The target was a rhodanese-like domain-containing protein from Gammaproteobacteria.

Target sequence: MQEKTPLEIKEMMASNPILKIVDVREQWEFDKCHIANSKHIPMGKIPDSIDYFEGSSEYVIVCHHGIRSRTVALYLEQNGVNNLYNLTGGLEKWSDDVDPDMEKYR

Starting antibody Fv, numbered sequentially along each chain: VH: QVQLQQPGTELVNPGASLKMSCKTSGYTFTRYSMHWVKQTPGQGLEWIGAIYPKEIETSYSQKFKGKATLTTDTSSSTAYMQLSSLTSEDSAVYYCARGLFIGLDYWGQGTSVTVSS VL: QIVLTQSPSSLAVSVGEKVTLSCKSSQSLLYSEYRNKFRAWYQQKSGRSPKLLLHWISRRFSGVPDRFTGSGSGTDFTLTISSVKAEDLAVYYCQQSDDELMTFGGGTKLEIK

All structures, and all gains or losses in binding, were computed rather than measured.

## Candidate 1

The mutations were Y to L at position H:52, E to D at H:57 and D to N at L:99 (H: and L: mark the binder's heavy and light chains; unprefixed residues are the target's). H:Y52 had packed against I67, H:E57 had grazed it, and L:D99 had no lasting contact.

On assessment, the candidate was predicted to underperform its parent, the starting design. H:D57 reached I67 and formed a salt bridge with R70, but H:L52 moved to R70 and L74, and neighbouring contacts were rearranged. Position H:52 may have needed its ring.

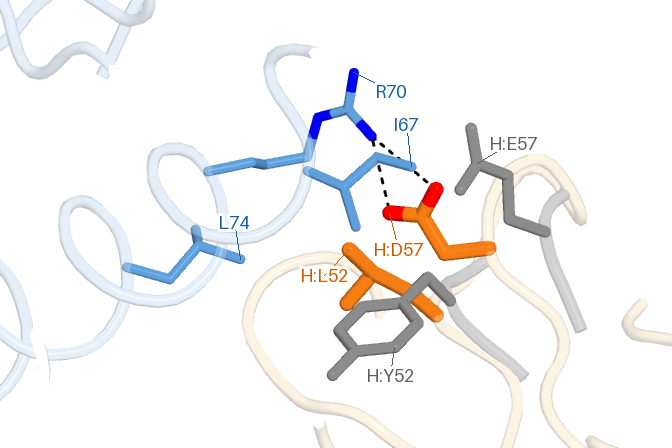
Y to L at H:52 and E to D at H:57 near I67, R70 and L74, with old side chains gray, new ones orange and target residues blue. In every panel, a dashed line is a polar contact in that particular model; a bond that most other predictions lack is treated as absent in the text.

## Candidate 2

This candidate changed E to S at H:57, Y to H at L:34, R to T at L:35 and F to I at L:38. H:E57 had brushed I67, L:Y34 had covered P42, G44 and K45, L:R35 had paired with E26, and L:F38 had rested on M43 and G44.

These mutations left a weaker predicted binder. L:T35 hydrogen-bonded to E26, but the other new residues made no stable contact. Losing the aromatic cover around G44 probably hurt.

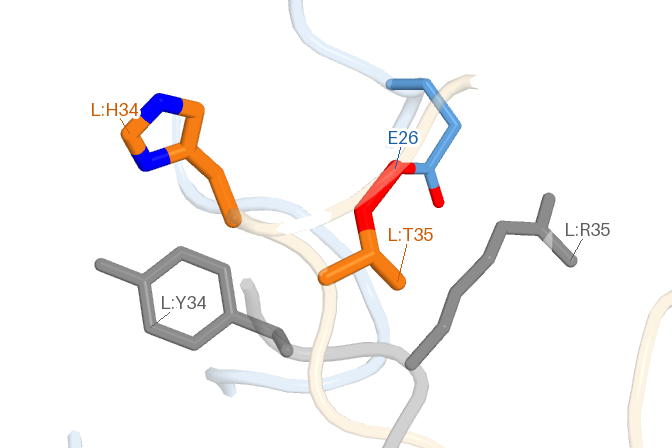
R to T at L:35 and Y to H at L:34, with E26.

## Candidate 3

The mutations were Y to H at H:32, W to F at L:56 and R to S at L:59. H:Y32 had touched L74 and hydrogen-bonded to Q78. L:W56 had lain against G44 and P47, while L:R59 had packed on P47 and hydrogen-bonded to its backbone and Y75.

With these in place, predicted binding was weaker than the parent's. L:F56 kept its contacts, but H:H32 lost Q78 and L:S59 only skimmed P47. Serine was probably too short to replace arginine.

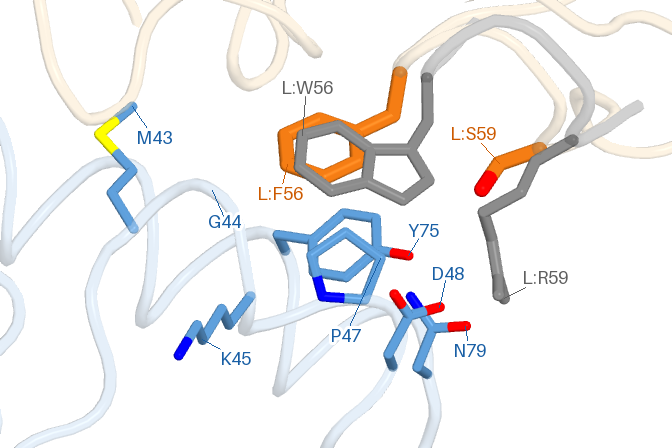
W to F at L:56 and R to S at L:59 around G44, P47 and Y75.

## Candidate 4

Here K became L at H:54, I became R at H:56 and F became Y at L:38. H:K54 had leaned on E3 and R70, and L:F38 on M43 and G44. H:I56 had no regular partner.

These mutations in CDR-H2 and CDR-L1 weakened predicted binding. L:Y38 added a hydrogen bond to the G44 backbone, but H:L54 hardly reached E3 and R70, and H:R56 found no partner. The contacts did not identify a culprit.

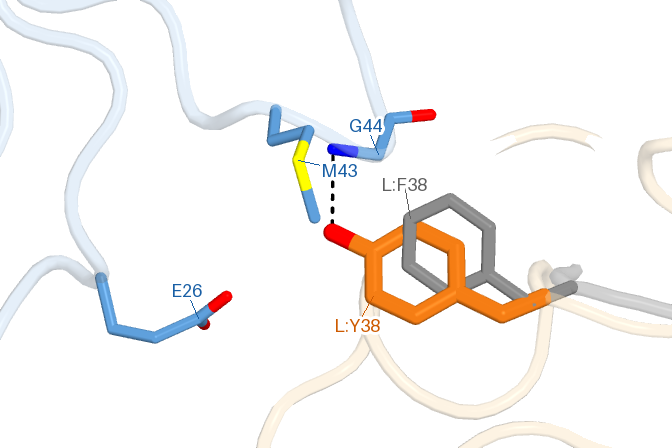
F to Y at L:38 beside E26, M43 and G44.

## Candidate 5

Y to H at H:32 was paired with S to A at L:32. Their hydroxyls had offered hydrogen bonds to Q78 and E26, respectively.

The pair was instructive because it greatly impaired predicted binding. H:H32 still touched L74, but both hydrogen bonds disappeared, suggesting that these polar contacts helped secure the interface.

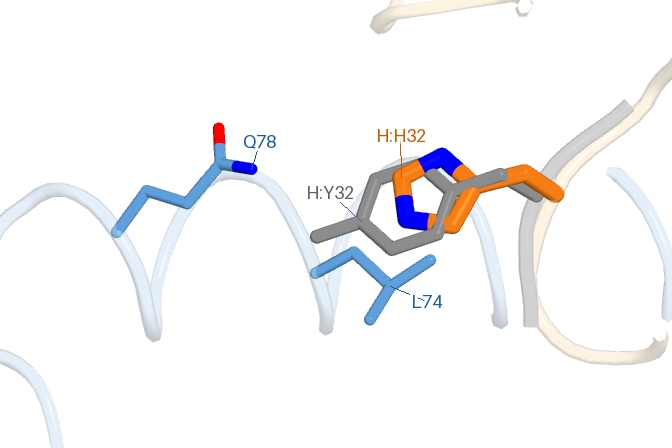
Y to H at H:32 near L74 and Q78.

## Candidate 6

The mutations were F to P at H:101 and Y to F at L:34. H:F101 had nestled among M43, P47, T71, V72 and Y75, its backbone hydrogen-bonding to T71. L:Y34 had covered P42, G44 and K45.

Should both be made, the prediction ran, recognition would deteriorate sharply. The pose shifted, H:P101 touched only T71, and L:F34 lost contact. Proline lacks both an aromatic ring and a backbone NH, so it probably could not anchor CDR-H3.

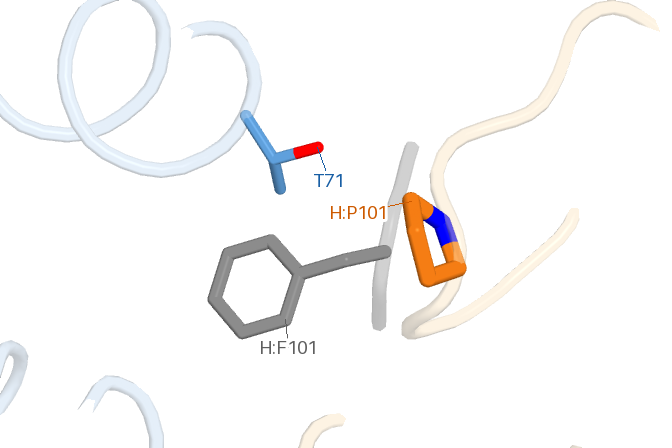
F to P at H:101, with T71.

## Candidate 7

This candidate combined G to A at H:103 with F to Y at L:38. H:G103 had no persistent contact, while L:F38 had packed against M43 and G44.

Once assessed, it outperformed the parent in the prediction and replaced it. L:Y38 hydrogen-bonded to the G44 backbone, although CDR-H3 lost some packing on T71 and Y75. H:A103 made no contact but may have stiffened its loop. Candidate 4 had also carried L:Y38, so the gain seemed to depend on the accompanying mutations.

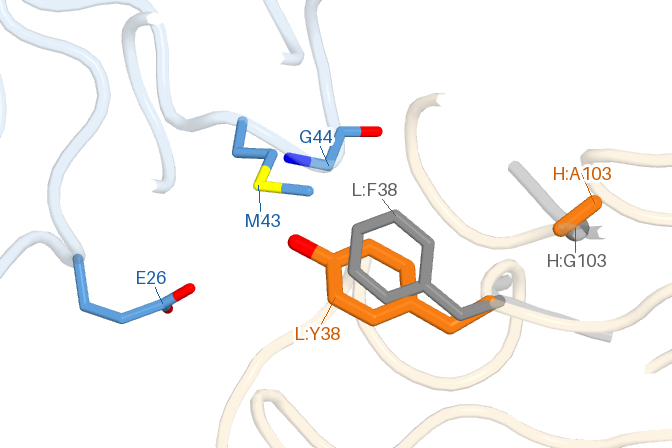
F to Y at L:38 and G to A at H:103, with E26, M43 and G44.

## Candidate 8

The only mutation was E to K at H:57 in CDR-H2, where the glutamate had just grazed I67.

It left a stronger predicted binder, which became the parent. H:K57 also only grazed I67, so contacts did not explain the gain. The charge reversal may have acted at longer range.

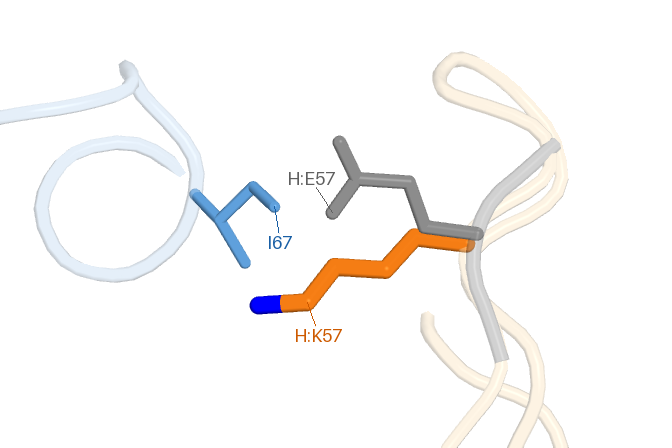
E to K at H:57 near I67.

## Candidate 9

The mutations were Y to L at H:32 and E to Y at H:55. H:Y32 had rested on L74, while H:E55 had touched I67 and formed a salt bridge with R70.

With both in place, predicted binding was far weaker. No reliable pose emerged, so new contacts could not be read. Removing the acidic partner of R70 was one plausible cause.

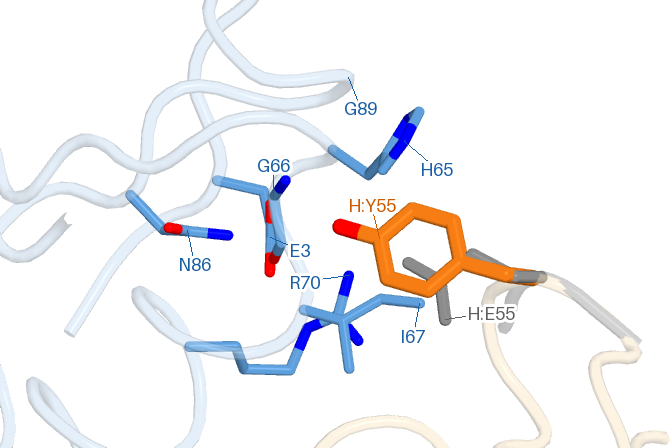
E to Y at H:55, overlaid on the parent's pose near I67 and R70.

## Candidate 10

Here K became G at H:54 and R became Q at L:59. H:K54 had touched E3 and R70. L:R59 had packed on P47, hydrogen-bonded to its backbone and paired with D48.

These mutations in CDR-H2 and CDR-L2 greatly weakened predicted binding. H:G54 lost contact, and L:Q59 had only a hydrogen bond to Y75. Lost packing and the missing salt bridge probably both contributed.

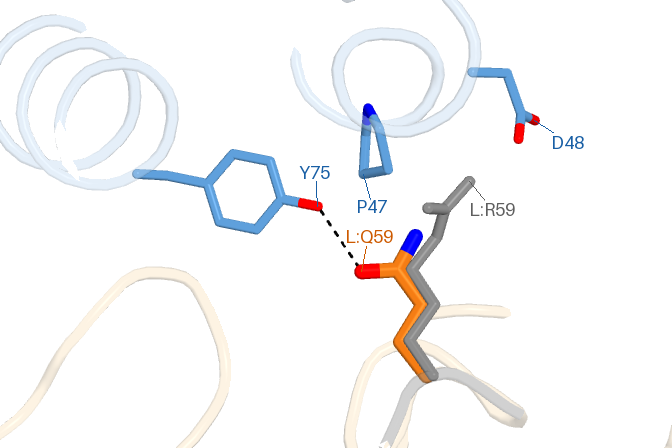
R to Q at L:59 near P47, D48 and Y75.

## Candidate 11

The mutations were Y to W at H:52, K to L at H:54 and L to F at H:100. The old residues had packed, respectively, against I67, against E3 and R70, and against L74 and Q78.

The set was instructive because it improved predicted binding, giving a new parent. H:W52 and H:L54 kept the same partners, while H:F100 lay against Y75 and Q78. Larger rings may have covered these helical surfaces better, even though H:F101 lost its hydrogen bond to T71.

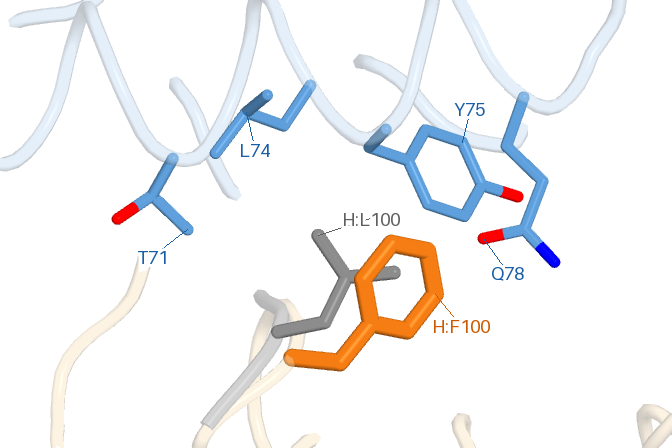
L to F at H:100 beside T71, L74, Y75 and Q78.

## Candidate 12

The single mutation was F to T at H:100, whose ring had lain against Y75 and Q78.

Were it made, recognition was expected to deteriorate. H:T100 touched only T71, and neighbouring H:F101 regained its hydrogen bond but left P47 and Y75. The bulkier residue apparently helped seat the loop.

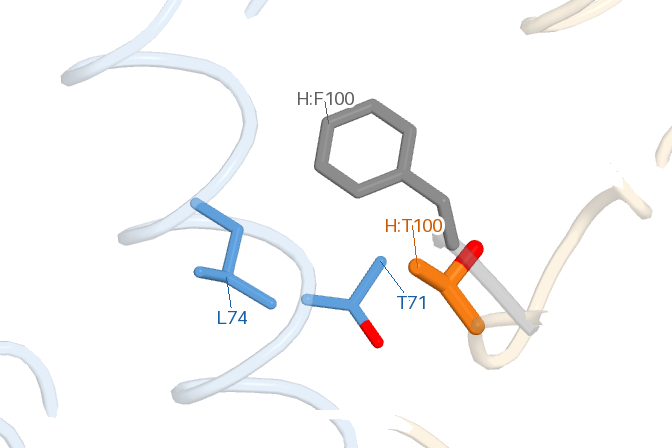
F to T at H:100 near T71 and L74.

## Candidate 13

This candidate changed Y to K at H:32, S to G at L:32 and Y to F at L:34. H:Y32 had touched L74, L:S32 had hydrogen-bonded to E26, and L:Y34 had covered P42, G44 and K45.

On assessment, it fell far below the parent in predicted binding. H:K32 still reached L74, but L:G32 lost E26 and L:F34 lost P42. As in candidate 5, removing the serine hydroxyl may have been costly.

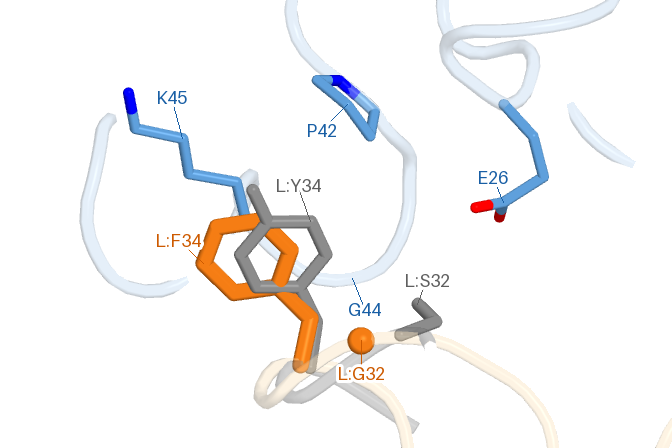
Y to F at L:34 and S to G at L:32 near E26, P42, G44 and K45.

## Candidate 14

The mutations were L to F at H:54, K to N at H:57 and Y to Q at L:38. H:L54 had packed against E3 and R70, H:K57 by now against I67, and L:Y38 against G44, bonding to its backbone.

They left a weaker predicted binder. H:F54 additionally reached T88, but H:N57 and L:Q38 only brushed their partners, and L:Y34 replaced L:S32 at E26. The looser contacts probably outweighed the added one.

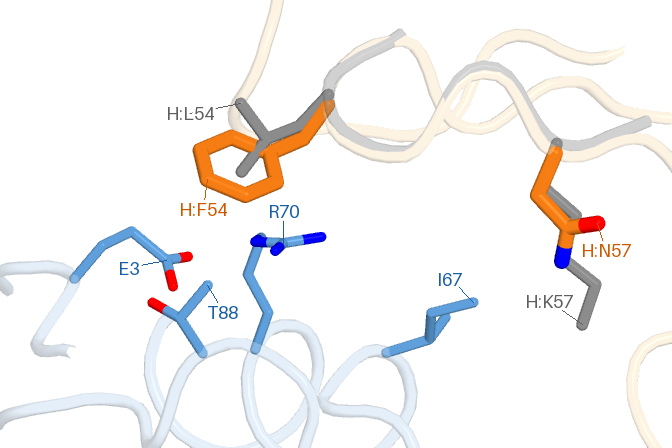
L to F at H:54 and K to N at H:57 near E3, I67, R70 and T88.

## Candidate 15

Here I became L at H:102, R became A at L:35, D became Y at L:99 and M became A at L:102. H:I102 had grazed M43 and L:R35 had grazed E26. The other two had no lasting contact.

With these in place, predicted binding was stronger than the parent's, and all were kept. L:Y99 hydrogen-bonded to E26 and packed against M43 and R68, while neither alanine made contact. H:L102 settled on M43, and H:F101 recovered V72 and its bond to T71. Tighter packing around M43 plausibly helped, though no mutation was tested alone.

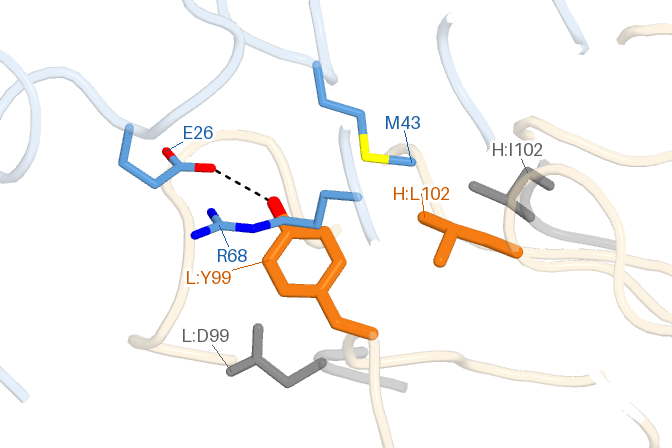
D to Y at L:99 and I to L at H:102 around E26, M43 and R68.

## What the predictions favored

Candidate 15 was the best design, carrying forward the mutations of candidates 7, 8 and 11. It had a confidently modelled interface and far better predicted binding than the starting design.

Final sequence: VH: QVQLQQPGTELVNPGASLKMSCKTSGYTFTRYSMHWVKQTPGQGLEWIGAIWPLEIKTSYSQKFKGKATLTTDTSSSTAYMQLSSLTSEDSAVYYCARGFFLALDYWGQGTSVTVSS VL: QIVLTQSPSSLAVSVGEKVTLSCKSSQSLLYSEYANKYRAWYQQKSGRSPKLLLHWISRRFSGVPDRFTGSGSGTDFTLTISSVKAEDLAVYYCQQSDYELATFGGGTKLEIK

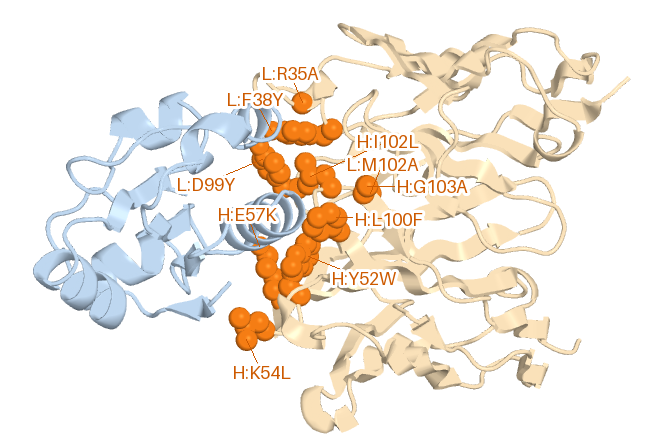
The final complex, with the target pale blue, the binder pale orange and mutated side chains as orange spheres.

The predictions favored aromatic rings at H:100 and H:101 against the surface formed by M43, P47 and T71 to Q78, supported by H:L102. Further rings at L:34, L:38 and L:56 covered the region around G44, and H:W52 covered I67. Lysine was preferred to glutamate at H:57, for reasons the contacts left unclear.

The favored polar partners were an acid at H:55 for R70, arginine at L:59 for D48, and hydroxyls at L:32 and L:99 for E26 and at L:38 for the G44 backbone.

The predictions argued against threonine at H:100, proline at H:101, and replacing H:Y32, H:E55, L:S32, L:Y34 or L:R59. Only the first of these was tested alone, so the rest remained inferences from combined mutations.